Reading a nanobody interface with an archaeal DUF3892 protein

The site on this archaeal DUF3892 domain-containing protein posed a problem of mixed chemistry. Its strands and loops placed charged side chains beside aromatic rings, aliphatic groups and exposed backbone, so a binder had to cover nonpolar surface without leaving polar groups buried and unpaired.

Target sequence: MAKWADYLISEVKYGKNHLIEEVKFHTDVDGVISEPKMVDRSQIAHNVKNGKTYRIIFHSLKGWKLGNLINVLRVSGDYFIRIDKNKVDRDFLGQIPEF

Starting nanobody sequence: QVQLVETGGGLVQPGGSLRLSCTASGFTFSSYIMNWVRQAPGKGLEWLSLIYPKSGSTSYADSVKGRFTISRDNAKNTLYLQMNSLQPDDTAVYFCARDPIFRVDVSSDGLFHWGQGTQVTVSS

Here is the predicted structure of the unmutated complex.
């Protein structure tokens, strides 16, 4: 079956200036969601630049639910990682839990 | 047959602590994400916490973060919830629940076994 994305993000840790410090990410292996691993901001941006997709997932008692695609947006010579397309100087992955 | 049995509830004063246990049988406990949820009087279910079977990674709802600690002992097929700094708003029936590791569009089983619950009452 088609996977939801190359990588799936369930939780985020924001750091300085409301930029992502780390995320908990998972992979979709034939509809089975892996245990999480950690990845930092620069690796996310690198993977997206190289054609990998990231989506948010939400835990529910009925299983994992799919959320929004993650965008890397260029703003004034910097980049920001967001689930929307607002060009502001902050990262934002929506309402997923923070750790 | 899957069974989950919650124990350890009771009456406690504000600021007090309780430790809940959930004993599992009828499935390979060490392969499943386990959750705690609660239902306050007249309210819907509130998810509280989960713990992964292999890594032991945990997640918490904002309402309990810093006060509650989920843990598991796979050798004893037992899930725990340590609850500290309890307040009247924590009064509820507490349930443990087995978690599907699947996408919602893969399995029609959905989730679920829940135990019968254990009552926690925080009152002076």
């Amino acid at each position: 079956m088609a996977k939801w994305a190359d990588y799936l993000i369930s939780e985020v840790k924001y750091g300085k200036n409301h930029l992502i410090e780390e995320v908990k990410f998972h992979t979709d292996v034939d509809g089975v969601i892996s245990e999480p691993k950690m990845v930092d901001r620069s690796q996310i941006a690198h993977n997206v630049k190289n054609g990998k997709t990231y989506r948010i997932i939400f835990h529910s008692l009925k299983g994992w639910k799919l959320g929004n695609l993650i965008n890397v947006l260029r703003v004034s010579g910097d980049y920001f990682i967001r689930i929307d397309k607002n060009k502001v100087d902050r990262d934002f992955l929506g309402q997923i839990p923070e750790f | 047959q899957v069974q989950l049995v919650e124990t350890g509830g009771g009456l406690v004063q504000p600021g007090g602590s309780l430790r809940l246990s959930c004993t599992a049988s009828g499935f390979t406990f060490s392969s499943y994400i386990m959750n705690w949820v609660r239902q306050a009087p007249g309210k819907g279910l509130e998810w509280l916490s989960l713990i992964y079977p292999k890594s032991g990674s945990t997640s918490y709802a904002d309402s309990v973060k810093g006060r509650f600690t989920i843990s598991r002992d796979n050798a004893k097929n037992t899930l725990y919830l340590q609850m500290n700094s309890l307040q009247p708003d924590d009064t509820a029936v507490y349930f443990c629940a087995r978690d599907p590791i699947f996408r919602v569009d893969v399995s029609s089983d959905g989730l679920f076994h829940w135990g019968q619950g254990t009552q926690v009452t925080v009152s002076s």

Every structure and outcome here was a computer prediction, with nothing measured at the bench. Residues were numbered sequentially along each chain rather than by an antibody scheme. Each trial made one substitution in the best binder so far, called the incumbent.

1. P100E placed a carboxylate in the binder's CDR3 loop, where proline had only grazed target K62 and G63. With the incumbent as the baseline, predicted affinity stayed about level, and the substitution was not kept. The glutamate found no steady partner, suggesting that a nearby lysine was not enough to secure a salt bridge.

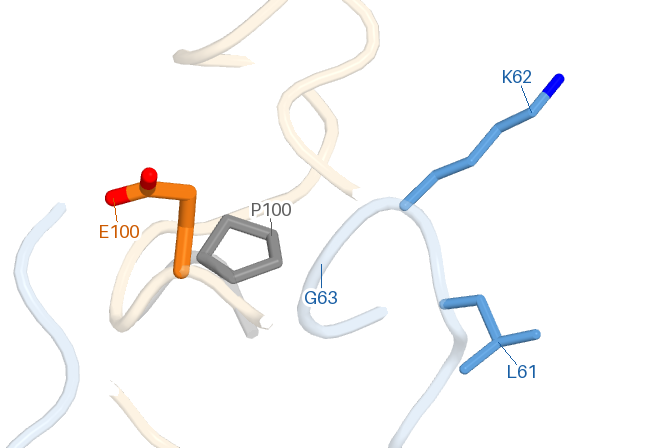
P100E near target L61, K62 and G63, with the old side chain gray, the new one orange and target residues blue. In every panel, a dashed line is a polar contact in that particular model; only those that persist from model to model count as bonds in the text.

2. R103N shortened a CDR3 arginine that formed a salt bridge with target D28, lay against W4, G31 and I33, and hydrogen-bonded to the backbones of A2 and G31. Introduced into the incumbent, it produced a loss in predicted binding and was dropped. The variant could not be placed reliably, but asparagine plausibly lacked the reach to maintain those contacts.

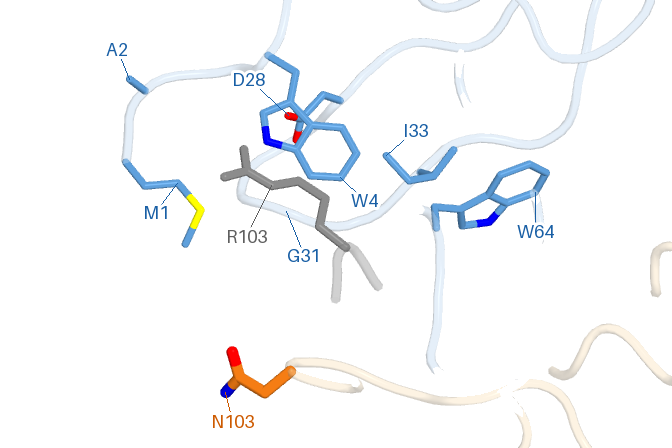
R103N, overlaid on the earlier pose, near target A2, W4, D28, G31 and I33.

3. S59R replaced a CDR2 serine that hydrogen-bonded to target E11. When it was made, predicted binding stayed put, and serine remained. Arginine rested against E11 without forming a salt bridge, while hydrogen bonds from binder T58 to target K24 and from binder K65 to target E98 disappeared. The new packing may simply have offset those losses.

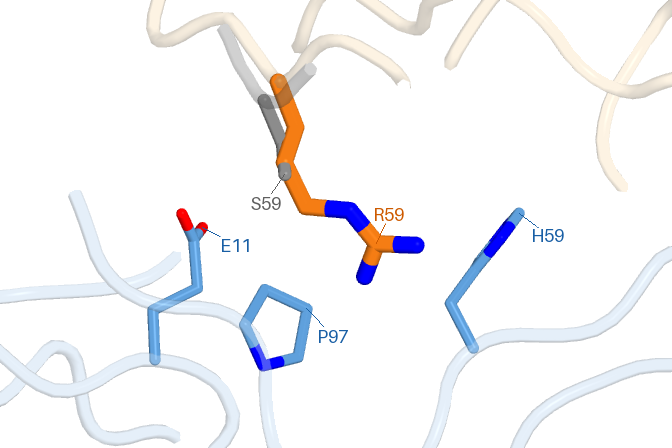
S59R beside target E11, H59 and P97.

4. Y52G removed a CDR2 aromatic ring that lay against target E35 and P36. Relative to the incumbent, it lowered predicted affinity and was set aside. No dependable bound arrangement emerged. Glycine probably left the ring's space empty and made the loop more flexible.

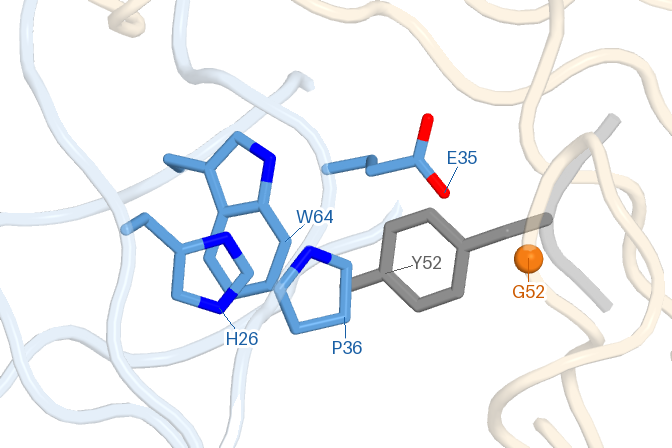
Y52G beside target H26, E35, P36 and W64.

5. Y52K exchanged the same tyrosine, with its packing on target E35 and P36, for a flexible, positively charged side chain. This produced a loss in modelled binding, so tyrosine stayed. The variant's position on the target was uncertain, but any attraction to E35 apparently failed to replace a broad, flat ring.

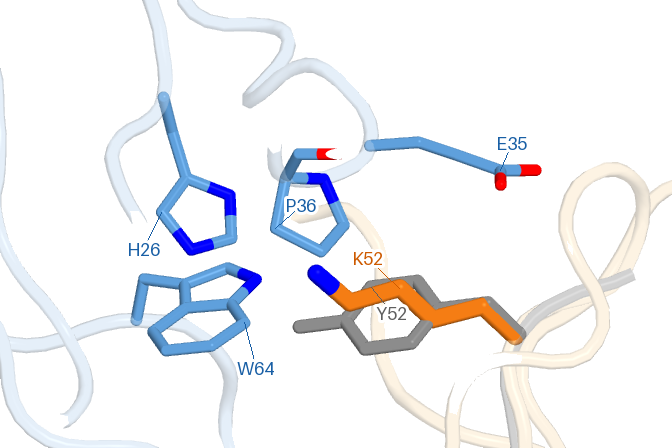
Y52K, overlaid on the earlier pose, near target H26, E35, P36 and W64.

6. S55R enlarged a CDR2 serine that hydrogen-bonded to target E35 through both backbone and side chain. With this substitution, expected binding hardly moved, and the incumbent stood. Arginine kept the backbone bond, bonded to the backbones of target E35 and P36, and leaned on E35 and K37, while binder G56 and S57 also bonded to E35. The cost of ordering a long, exposed side chain may have cancelled these additions.

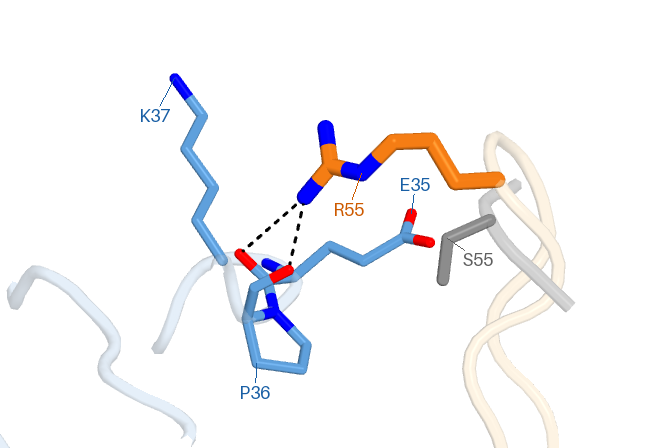
S55R beside target E35, P36 and K37.

7. F102P put proline in place of a CDR3 phenylalanine that touched target V32 and shared a backbone hydrogen bond with W64. Against the incumbent, it raised predicted affinity greatly and was carried forward. Proline settled on target G31, and binder Y52 gained contact with target W64. However, binder I101 and V104 lost their backbone bonds to target I33 and W64, respectively, and V104 left target K62. The contacts alone did not explain so large a gain; proline may have restricted CDR3 to a favorable shape.

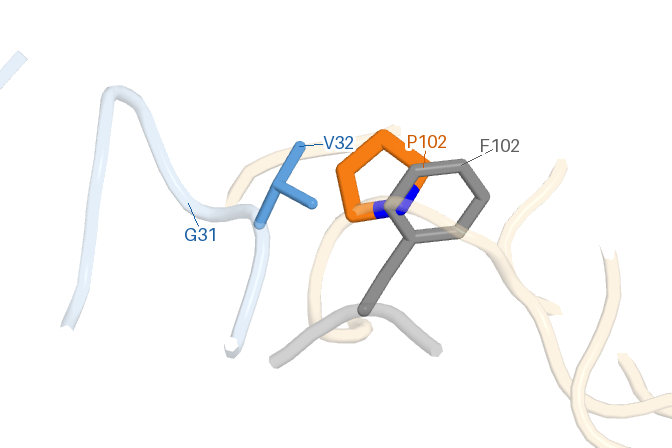
F102P beside target G31 and V32.

8. Y52R replaced the CDR2 tyrosine, which by now touched target H26, E35, P36 and W64. Introduced into the new incumbent, it produced a large loss in predicted binding and was discarded. Its contacts could not be assigned with confidence. Despite its planar tip, arginine was probably too flexible and too strongly hydrated to stand in for tyrosine among these target rings.

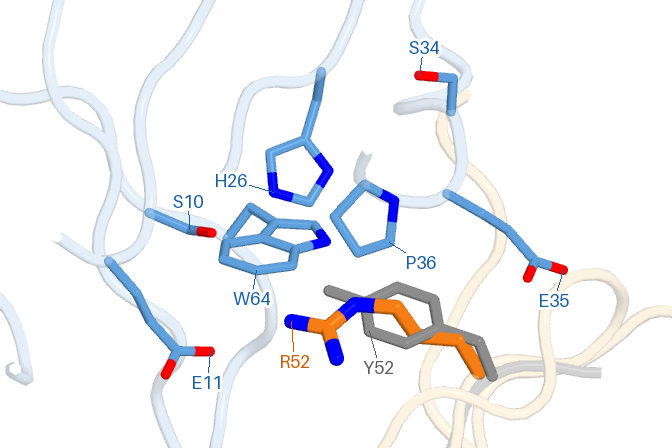
Y52R, overlaid on the earlier pose, near target H26, E35, P36 and W64.

9. I101F substituted an aromatic ring for the CDR3 isoleucine resting on target V32. When it was made, computed binding went down, so isoleucine was retained. Phenylalanine gave up V32 and made a backbone bond with target I33. Binder P102 and V104 gained backbone bonds to target W64, and V104 touched target K62 again, but binder Y52 lost target H26 and W64. The lost packing seemingly mattered more than the added hydrogen bonds.

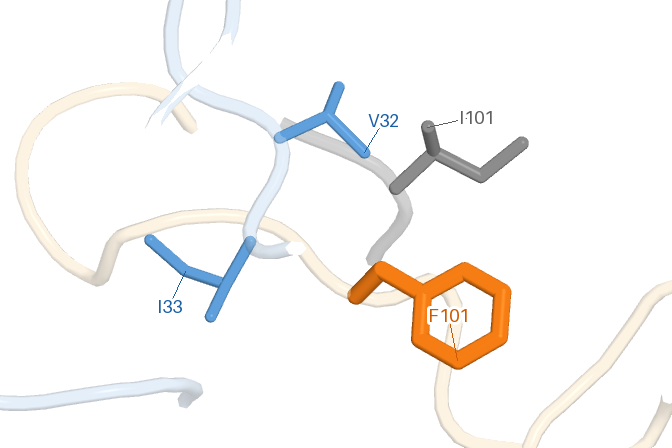
I101F beside target V32 and I33.

10. D99E added one methylene to a CDR3 aspartate that touched and hydrogen-bonded to target H59. With the incumbent as the baseline, it raised predicted affinity sharply, and this variant took over. Glutamate preserved the H59 contacts and added a hydrogen bond to target W64. Binder L45 met target L61, and binder P102 gained packing and a backbone bond with target I33. Meanwhile, binder Y52 lost target W64, and binder R103 lost target A2 and W4. The extra reach probably let one acidic side chain engage two strand residues at once.

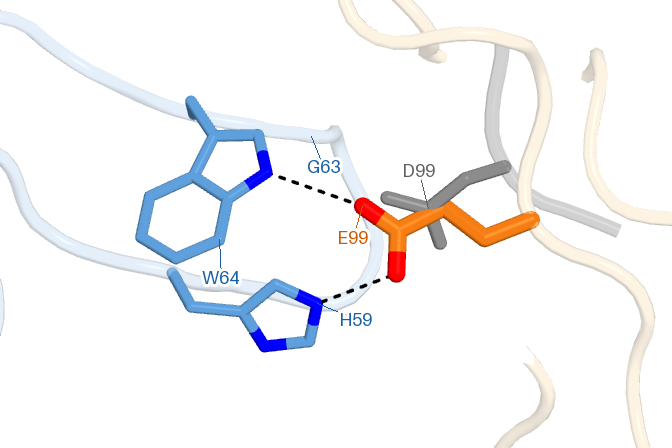
D99E beside target H59, G63 and W64.

11. D105V replaced a CDR3 aspartate, hydrogen-bonded to target W4, with a branched hydrocarbon side chain. It produced a steep loss in modelled binding and was rejected. Valine scarcely reached W4. Binder P102 lost its backbone bond to target I33, binder V104 left target W4, and binder R103 traded target V32 for M1. These scattered changes suggested that aspartate had helped position the whole loop.

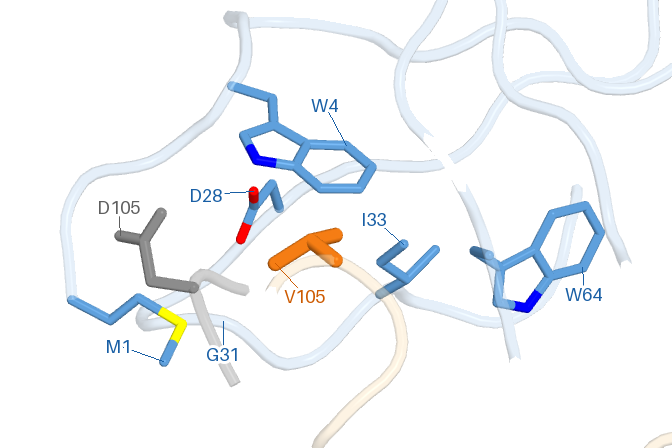
D105V, with the old binder overlaid on the new pose, near target M1, W4 and I33.

12. R103F exchanged the CDR3 arginine, now lying against target V32, for phenylalanine. With this substitution, predicted binding went far down, and arginine stayed. No trustworthy placement was obtained. A rigid, wholly nonpolar ring may have been a poor match for a target loop that also carried the acidic D28 and D30.

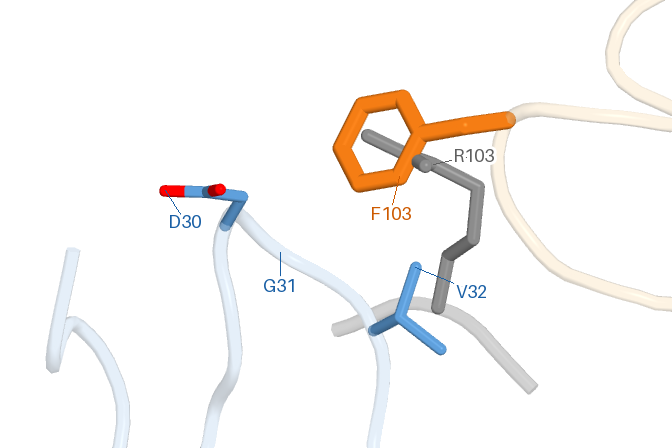
R103F, overlaid on the earlier pose, near target D30, G31 and V32.

13. S107Y enlarged a CDR3 serine that only brushed target K62. It kept predicted affinity near the incumbent's baseline and was not adopted. Tyrosine made glancing contact with target K62 and K65, while target W4 lost a hydrogen bond with binder D105 and gained one with the backbone of binder V104. The ring probably buried too little surface to matter.

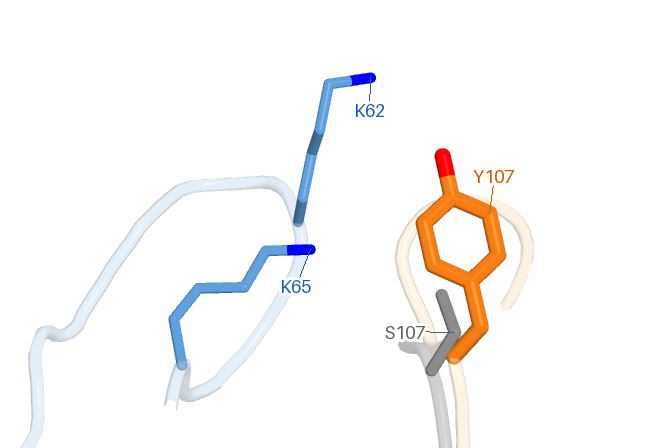
S107Y beside target K62 and K65.

14. Y52W widened the CDR2 ring that sat on target E35 and P36. Introduced into the incumbent, it produced a gain in predicted binding and was kept. Tryptophan held both contacts and extended to target H26, S34 and W64. Binder S55 and P102 gained packing on target E35 and W64, respectively, and binder S57 hydrogen-bonded to target K24, although binder R103 left target V32 and binder V104 left target G31. The larger aromatic face likely filled this patch more completely.

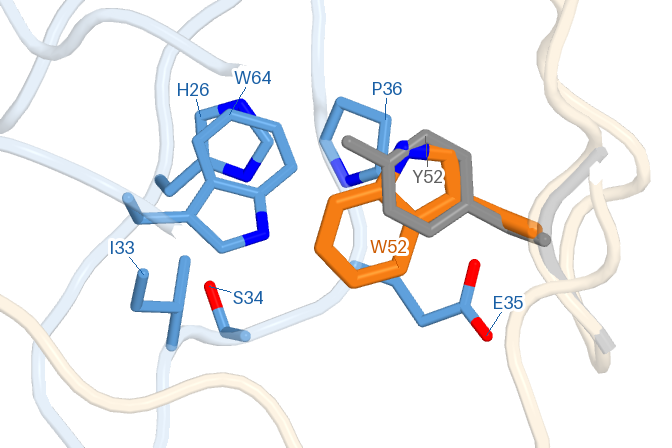
Y52W beside target H26, S34, E35, P36 and W64.

15. S57Y replaced a CDR2 serine that hydrogen-bonded to target K24 and touched P36. When it was made, expected binding went down, and serine was retained. Tyrosine lay against target K24, P36 and M38 but lacked the hydrogen bond. CDR3 contacts also shifted: target V32 passed from binder I101 to R103, and bonding to the backbone of target G31 passed from binder R103 to V104. The added bulk apparently did not repay the lost polar contact and the rearrangement.

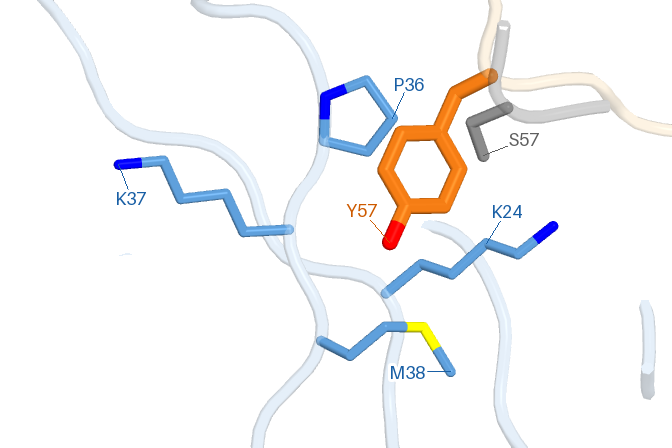
S57Y beside target K24, P36, K37 and M38.

16. S107Q put a longer polar side chain where the CDR3 serine skimmed target K62. Against the incumbent, it left computed affinity essentially at baseline and was not carried forward. Glutamine also only skimmed K62, though binder D105 gained contact with target L66. As with tyrosine, this side chain seemed too peripheral to contribute much.

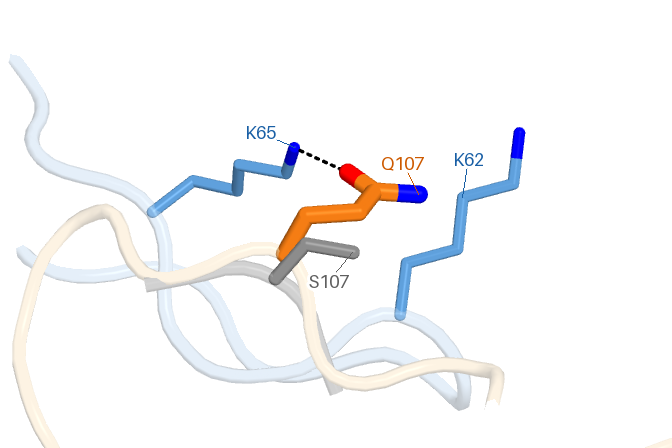
S107Q beside target K62 and K65.

17. W52N substituted a small amide for the CDR2 tryptophan spanning target H26, S34, E35, P36 and W64. This produced a large loss in predicted binding, and tryptophan remained. The complex could not be modelled with confidence. Together with the glycine, lysine and arginine variants, the result pointed to a need for a broad aromatic surface here.

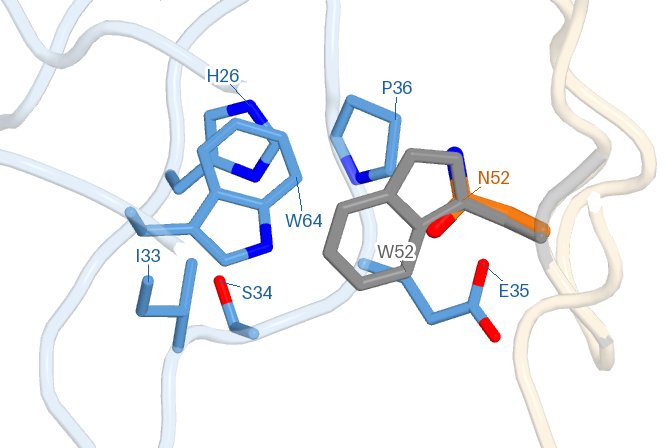
W52N, overlaid on the earlier pose, near target H26, S34, E35, P36 and W64.

18. R103Q removed the charge from the CDR3 arginine, which now touched target G31 and hydrogen-bonded to its backbone. When it was made, predicted binding stayed about the same, and the incumbent stood. Glutamine kept the hydrogen bond without the packing. A long polar donor apparently sufficed, which could explain why asparagine and phenylalanine had fared worse, although those were tried in earlier incumbents with different contacts.

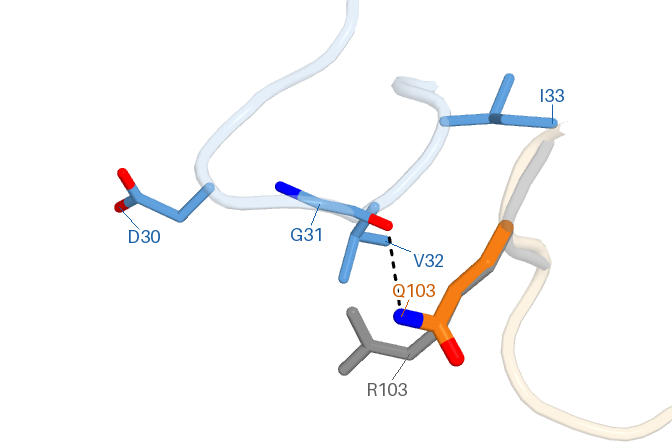
R103Q beside target D30, G31, V32 and I33.

The best design in the series carried Y52W/D99E/F102P. Its interface was modelled with confidence, and its predicted binding was far better than that of the starting nanobody.

Final sequence: QVQLVETGGGLVQPGGSLRLSCTASGFTFSSYIMNWVRQAPGKGLEWLSLIWPKSGSTSYADSVKGRFTISRDNAKNTLYLQMNSLQPDDTAVYFCAREPIPRVDVSSDGLFHWGQGTQVTVSS

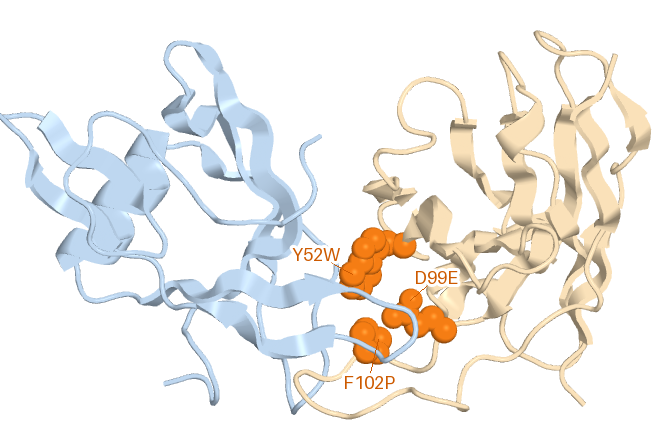
The final complex, with the target pale blue, the binder pale orange and the Y52W/D99E/F102P side chains as orange spheres.

For this target, the predictions favored a large aromatic residue at binder position 52, covering target H26, S34, E35, P36 and W64. In CDR3 they favored glutamate at 99, long enough to bond to both target H59 and W64, and proline at 102, against target I33 and W64. Isoleucine at 101, aspartate at 105 and a long polar side chain at 103 supported that loop, while a small hydrogen-bonding residue at binder 57 suited target K24. Binder V37, L45, W47, F112 and W114 surrounded target L61 with nonpolar surface, though no trial varied them.

The predictions disfavored nonaromatic residues at binder 52, aromatic bulk at 57, 101 or 103, asparagine at 103 and valine at 105. New charges at 55, 59 or 100 and larger side chains at 107 brought no predicted benefit. Overall, the modelled interface appeared to reward close fit and well-placed hydrogen bonds more than opposite charges that merely lay nearby.